Researcher: The target is a Sphingobacteriaceae protein containing an RNA polymerase alpha subunit C-terminal domain, and the site is a mostly helical surface bordered by loops.

The target sequence is: MPYAEIILNTPITGLEFSEEFKRKAMQLGFHSLTGLLEHQPSELLKFPGFGYRMLTEYISFMEKEKLGKYIMP

The starting nanobody is: QVQLQESGGGLVQAGGSLRLSCTYSGQTFNIALLGWFRQAPGKERETVATIFISIGLKQYADAVKGRFTISRDNAKDTVYLEMNSLKPEDTAVYYCASFQRSPSGSVTENWGQGTQVTVSS

Predicted structure:
């Protein structure tokens, strides 16, 4: 099974995110990275509580896992 | 810690151009995002432009799209904001900010002291 598919389908609560990120993601209904990837970063910033701290953590995680190519510009 | 210093602000006539610079120093290898933000008197601070370093993703506020350009010179540890077709409503203090991710995943931010941009009609 491809590594990317495993990480993309792992619940956010099971990934190496801060506890604050996990809590806010769940409050917004984001349970996996696939849900976040459905939005451009500029669209994510429009969700209440999804600011630059959240966006920075999300994009940095995707880059660390070599999944940055999946992020819509 | 990351230290940021803005420069290049000033007084300019409407329709004119200005280039802001922000040098960053300190523990800069952890910086994930650099950005320009602005605050006009009596208003909340707002995003102007951001750049995510690792993927080169640039984002702009709607009010500045097509007029402002963010760029980075990695050799000089400097981020720029090139502002063209300036309008009086662009008048504000412009701040440079960095957002960095710790090994634990938490994100911290640092801000410069700001540089005044005043656009006269």
């Amino acid at each position: 099974m491809p590594y990317a598919e495993i990480i993309l389908n792992t619940p956010i609560t099971g990934l190496e995110f801060s506890e604050e990120f996990k809590r806010k993601a769940m409050q917004l209904g984001f349970h996996s990275l696939t849900g976040l990837l459905e939005h451009q970063p500029s669209e994510l910033l429009k969700f209440p509580g999804f600011g630059y701290r959240m966006l920075t953590e999300y994009i940095s995680f995707m880059e660390k896992e070599k999944l940055g190519k999946y992020i819509m510009p | 810690q990351v230290q940021l210093q803005e420069s290049g602000g000033g007084l300019v006539q409407a329709g004119g151009s200005l280039r802001l610079s922000c040098t960053y120093s300190g523990q800069t290898f952890n910086i994930a995002l650099l950005g320009w933000f602005r605050q006009a008197p009596g208003k909340e601070r707002e995003t102007v432009a951001t750049i995510f370093i690792s993927i080169g993703l640039k984002q702009y506020a709607d009010a500045v799209k097509g007029r402002f350009t963010i760029s980075r010179d990695n050799a000089k540890d400097t981020v720029y904001l090139e502002m063209n077709s300036l309008k009086p409503e662009d008048t504000a203090v412009y701040y440079c900010a960095s957002f960095q991710r710790s090994p634990s995943g938490s994100v911290t931010e640092n801000w410069g002291q700001g540089t005044q941009v005043t656009v006269s009609s």

Modeller: All structures and binding outcomes here are computed, not measured. Numbering runs sequentially along each chain, without an antibody scheme. Initially, the binder's Leu33, Phe37, Thr47, Thr50 and Phe99 surround target Tyr52, while CDR2 and CDR3 cover neighbouring helical residues.

Researcher: Binder Glu109, in CDR3, forms a salt bridge with target Arg53. Does Glu109 to Asp make the binder less sticky?

Modeller: No, it is predicted to be stickier, and this mutant becomes the working design. The bridge persists and binder Phe99 gains Arg53, though hydrogen bonds involving the backbone go at target Glu16 and Arg53. The shorter acid may position Arg53 better.

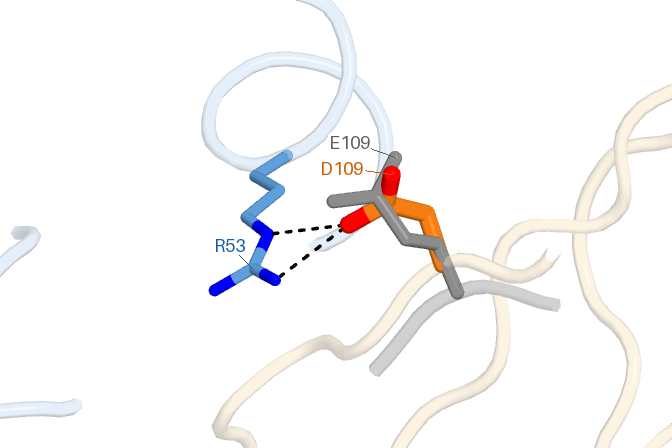
Glu109 to Asp beside target Arg53, with the old side chain gray, the new orange and target residues blue. Throughout, dashed lines are the polar contacts of just the one model drawn; a bond that most other predictions lack is treated as absent in the text.

Researcher: CDR2's Ser54 rests against target Glu63. Does Ser54 to Arg cost any binding?

Modeller: No, predicted binding roughly holds, so we keep serine. Despite its opposite charge, arginine only grazes Glu63, and binder Ile55 loses target Ile59.

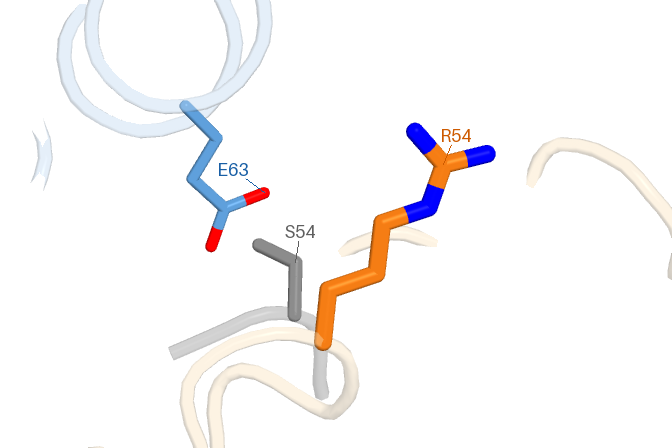
Ser54 to Arg beside target Glu63.

Researcher: CDR3's Arg101 lies against target Ser60. Should I expect Arg101 to Tyr to leave binding intact, or change it?

Modeller: Expect a large change for the better, which we carry forward. Tyrosine contacts target Glu57 and Ser60 and hydrogen-bonds to Lys64. Added ring contact probably helps, as may removing a positive charge near that lysine.

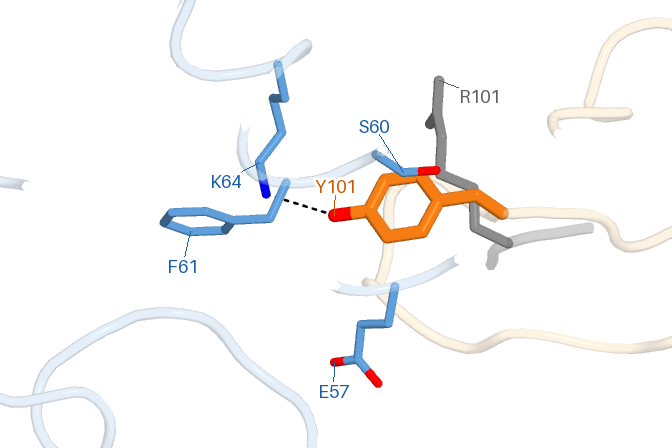
Arg101 to Tyr among target Glu57, Ser60, Phe61 and Lys64.

Researcher: Tell me whether combining Ser54 to Arg with CDR3's Phe99 to Tyr and Ser104 to Gly affects binding. Ser54 meets target Glu63, Phe99 covers Tyr52, Arg53 and Thr56, and Ser104 has no stable partner.

Modeller: It seems to: predicted binding improves, and all three join the working design. Arg54 now forms a salt bridge with Glu63, Tyr99 keeps the same partners, and Gly104 skims the target's Glu16 to Ser18 loop. Binder Phe52 gains Thr56, while Ile55 loses Ile59 and Tyr101 its hydrogen bond. No mutation earns individual credit, and arginine alone made little difference.

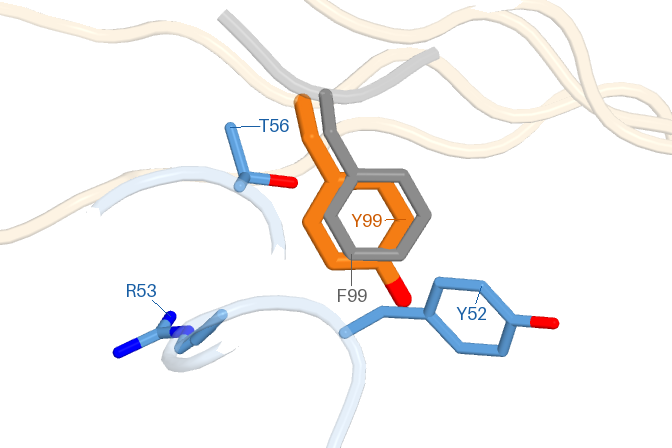
Phe99 to Tyr beside target Tyr52, Arg53 and Thr56.

Researcher: CDR3's Val107 nestles against target Arg53, Thr56 and Glu57. Does Val107 to Asn hold the target more firmly than the working design?

Modeller: No, far less firmly in the prediction. Asn107 hydrogen-bonds to Glu57 and, through its backbone, to Arg53, but loses packing against Arg53 and Thr56. Valine's nonpolar fit apparently matters more.

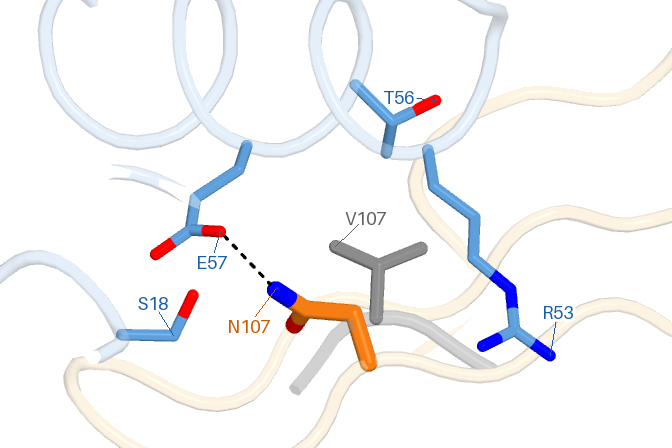
Val107 to Asn among target Ser18, Arg53, Thr56 and Glu57.

Researcher: In CDR3, Tyr101 contacts target Glu57 and Ser60, Thr108 brushes Arg53, and Asp109 pairs with that arginine. Is the binder less sticky with Tyr101 to Phe, Thr108 to Ser and Asp109 to Ser?

Modeller: Yes, much less sticky, as modelled. Phe101 keeps its partners, but both serines merely graze Arg53. The lost salt bridge may contribute, though this mutant cannot isolate it.

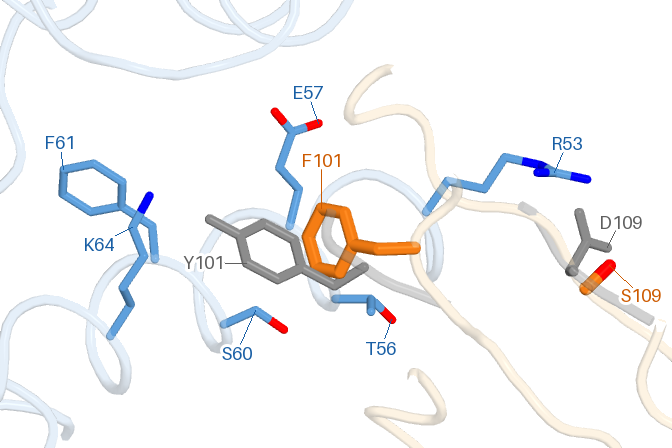
Tyr101 to Phe and Asp109 to Ser near target Arg53, Glu57, Ser60 and Lys64.

Researcher: Binder Arg54 pairs with target Glu63, CDR3's Pro103 leans on Lys64, and Gly104 skims the Glu16 loop. Do Arg54 to Leu, Pro103 to Gln and Gly104 to His cost binding?

Modeller: Yes, some predicted binding is lost. Leu54 touches Glu63 but cannot pair with its charge, Gln103 makes a backbone hydrogen bond to Lys64, and His104 has no lasting contact. CDR2 gains target Ile59 and Pro41 but loses Thr56. Any of the mutations could be responsible.

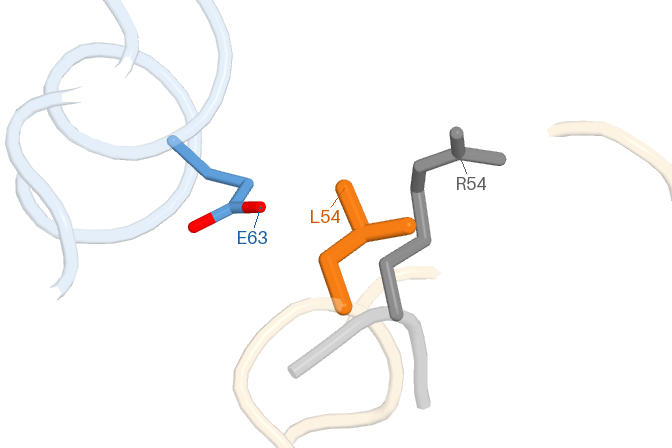
Arg54 to Leu beside target Glu63.

Researcher: Binder Tyr99 covers target Tyr52, Arg53 and Thr56, Tyr101 meets Glu57 and Ser60, and Pro103 meets Lys64. Would Tyr99 to Trp, Tyr101 to Lys and Pro103 to Arg leave binding intact?

Modeller: No, expect it to be much worse. Trp99 loses Arg53, Lys101 loses Ser60, Arg103 finds no steady partner, and binder Arg54 no longer packs against Glu63. Placing positive charges near target Lys64 may add to the damage.

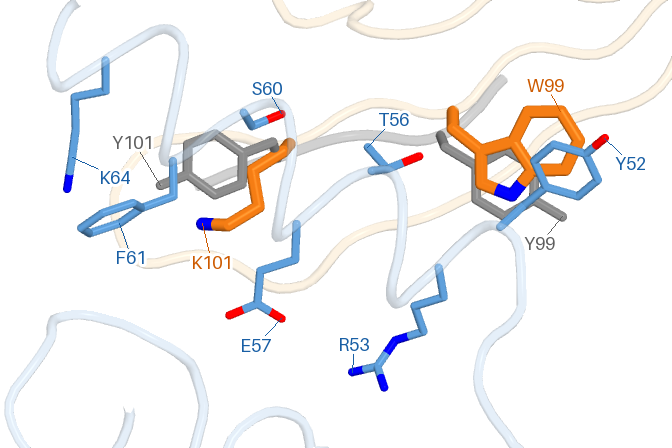
Tyr99 to Trp and Tyr101 to Lys along the target stretch from Tyr52 to Lys64.

Researcher: Does Tyr101 to Phe alone affect binding, where the binder's ring meets target Glu57 and Ser60?

Modeller: It seems to: predicted binding weakens sharply. The contacts are unchanged and don't explain it, though the hydroxyl may suit these polar surroundings. This mutation could also account for the earlier loss with the two serines.

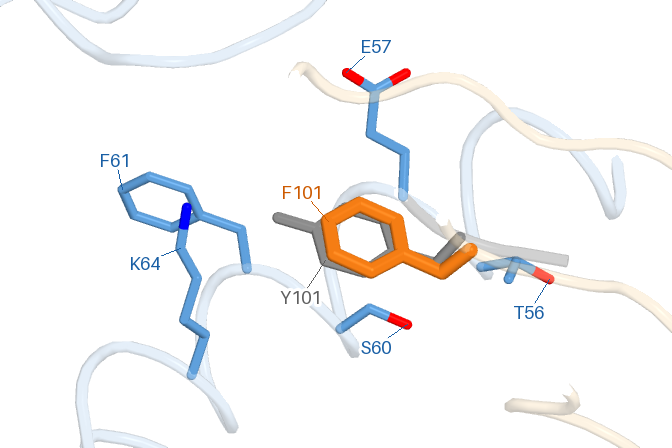
Tyr101 to Phe near target Glu57, Ser60 and Lys64.

Researcher: CDR1's Leu33 sits against target Tyr52. Does Leu33 to Ile give a firmer hold?

Modeller: No, the computed hold is far weaker. Ile33 keeps Tyr52 and reaches target Thr56, which binder Phe52 loses. Branching nearer the backbone may disturb the neighbouring packing.

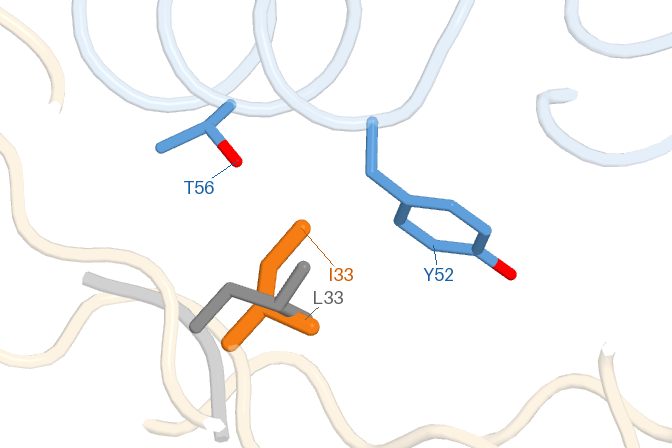
Leu33 to Ile beside target Tyr52 and Thr56.

Researcher: Binder Leu33 touches target Tyr52, CDR2's Leu57 touches Pro73, and Pro103 touches Lys64. Do Leu33 to Gly, Leu57 to Tyr and Pro103 to His reduce stickiness?

Modeller: Yes, predicted stickiness falls steeply. No reliable binding arrangement emerges, so the new contacts are unknown. Glycine might leave a gap beside Tyr52, but that is conjecture.

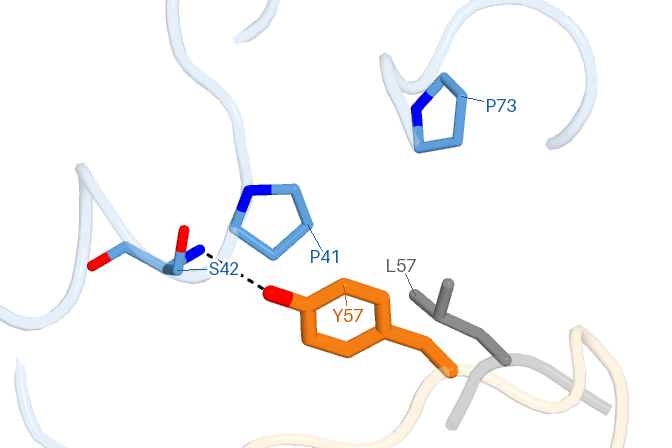
Leu57 to Tyr with target Pro41, Ser42 and Pro73.

Researcher: Binder Gly104 lightly touches target Glu16, Phe17 and Ser18. Does Gly104 to Gln cost anything?

Modeller: Yes, a great deal of predicted binding. Glutamine makes no steady contact, and binder Tyr101 regaining its hydrogen bond to target Lys64 doesn't compensate. The CDR3 loop may need glycine's small size or flexibility.

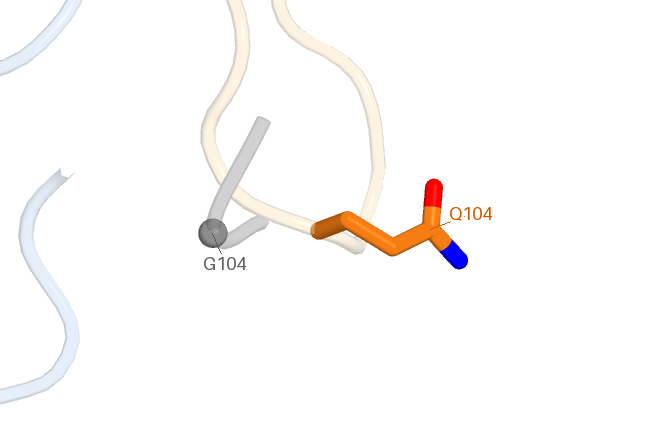
Gly104 to Gln, with the old binder overlaid on the new pose and no target residue near enough to draw.

Researcher: CDR2's Phe52 covers target Leu55, Thr56 and Ile59, Arg54 pairs with Glu63, and CDR3's Ser106 grazes Ser18 and Glu20. Will binding stay intact with Phe52 to Ser, Arg54 to Leu and Ser106 to Thr?

Modeller: No, it is expected to worsen greatly, and the binder's placement becomes uncertain. Removing both a ring from a hydrophobic patch and a salt bridge is a plausible cause, but the effects cannot be separated.

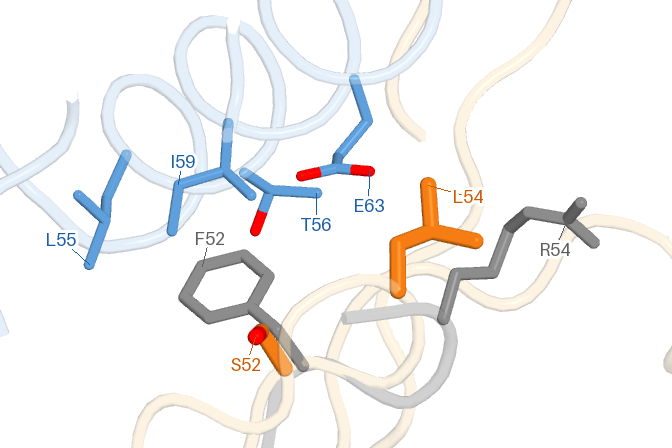
Phe52 to Ser and Arg54 to Leu with target Leu55, Thr56, Ile59 and Glu63.

Researcher: Binder Leu33 contacts target Tyr52, Gly104 skims the Glu16 loop, and Thr108 brushes Arg53. Tell me whether Leu33 to Ile, Gly104 to Asp and Thr108 to Ile affect binding.

Modeller: They seem to: modelled binding weakens greatly, with no dependable pose to inspect. Ile33 was already costly alone, so the others' roles are unclear.

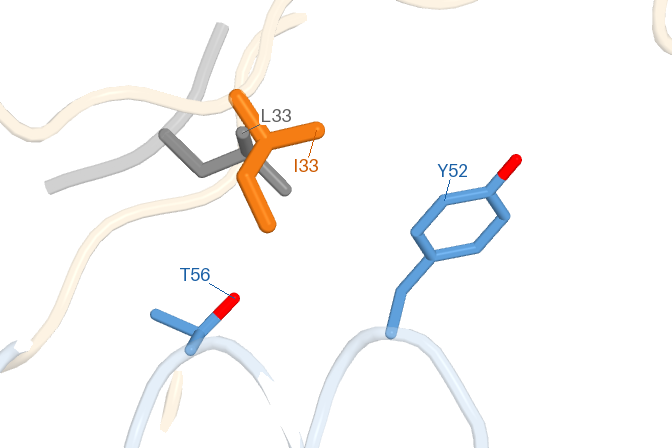
Leu33 to Ile with target Tyr52 and Thr56.

Researcher: Does Gly104 to His alone, where the binder skims target Glu16 to Ser18, bind more firmly?

Modeller: No, less firmly by prediction, though the drop is smaller than with glutamine. Histidine also lacks a steady partner, again suggesting that a bulky side chain unsettles this loop.

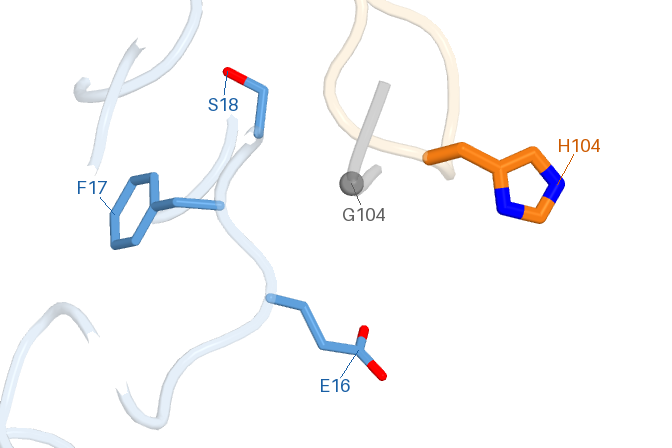
Gly104 to His near target Glu16, Phe17 and Ser18.

Researcher: CDR1's Ala32 only just reaches target Thr56 and Ser60. Is the Ala32 to Leu mutant less sticky?

Modeller: Yes, it is predicted to be far less sticky. Leucine packs against both, but binder Tyr101 loses target Glu57, perhaps because it is crowded aside.

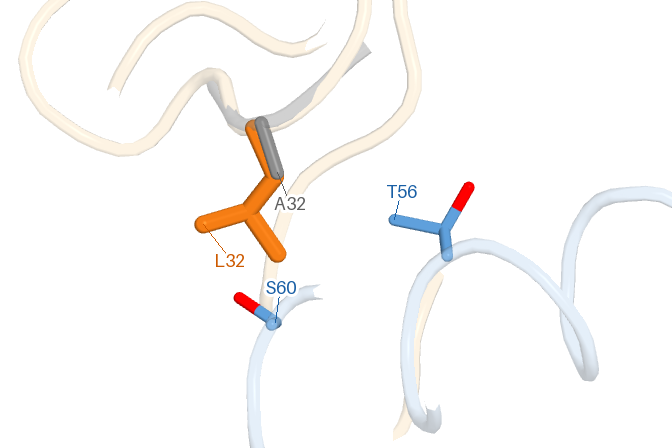
Ala32 to Leu beside target Thr56 and Ser60.

Researcher: Binder Leu57 rests on target Pro73. Does Leu57 to Phe cost binding?

Modeller: Yes, the computed loss is large. The ring keeps Pro73 and adds target Pro41, so the contacts offer no explanation.

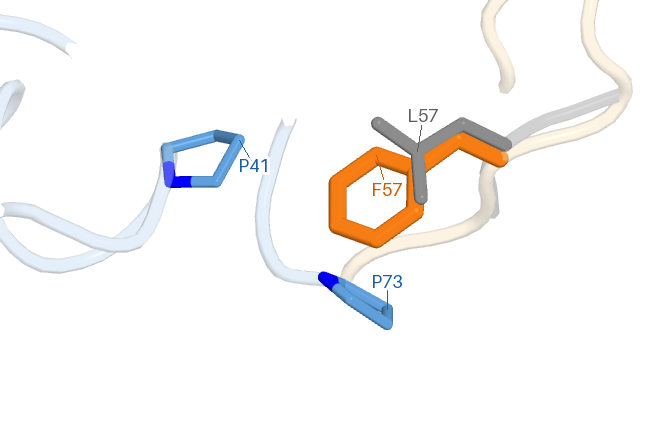
Leu57 to Phe near target Pro41 and Pro73.

Researcher: CDR2's Ile55 lies against target Glu63. Should Ile55 to Gln leave binding intact, or change it?

Modeller: Expect it to stay about the same, so isoleucine remains. Glutamine keeps Glu63 and adds target Ile59, while binder Leu57 loses Pro73, possibly an even trade.

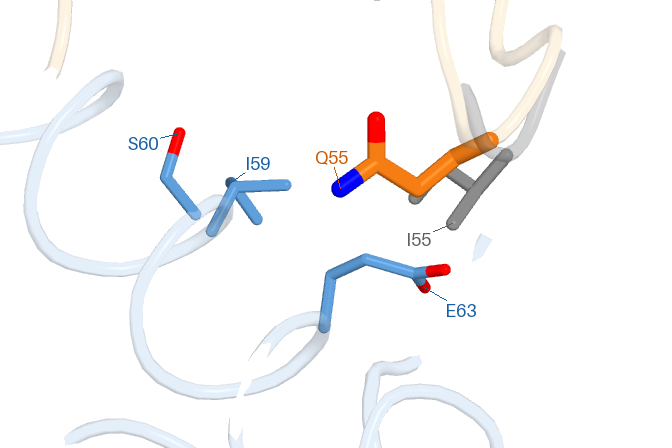
Ile55 to Gln beside target Ile59, Ser60 and Glu63.

Researcher: Which design comes out best?

Modeller: The one carrying Ser54 to Arg, Phe99 to Tyr, Arg101 to Tyr, Ser104 to Gly and Glu109 to Asp. It has a confidently modelled interface and far better predicted binding than the start.

Its sequence is: QVQLQESGGGLVQAGGSLRLSCTYSGQTFNIALLGWFRQAPGKERETVATIFIRIGLKQYADAVKGRFTISRDNAKDTVYLEMNSLKPEDTAVYYCASYQYSPGGSVTDNWGQGTQVTVSS

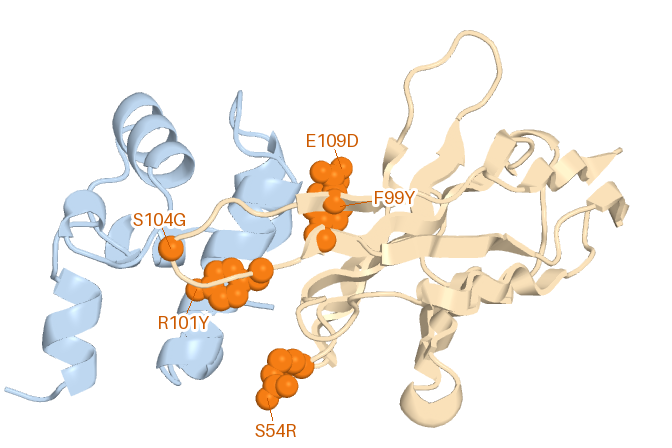
The final complex, with the target pale blue, the binder pale orange and side chains differing from the start as orange spheres.

Researcher: What does this target want from a binder?

Modeller: The predictions favor enclosing target Tyr52 with binder Leu33, Tyr99 and the framework's Phe37 and Thr47, plus Thr50 in CDR2. Binder Phe52 covers the hydrophobic Leu55 and Ile59, though none of those supporting residues, Phe37, Thr47, Thr50 or Phe52, was mutated alone. Keep nonpolar Val107 against target Arg53 and Thr56, and tyrosine, hydroxyl included, at binder position 101 over Glu57 and Ser60. The favored charges are a short acid at 109 facing target Arg53 and, less certainly, arginine at 54 facing Glu63.

Binder position 55 tolerates glutamine, but the predictions argue against bulk at 32 and 104, isoleucine at 33 and phenylalanine at 57. Avoid trading established packing for extra contacts or hydrogen bonds, which often accompany weaker predicted binding here.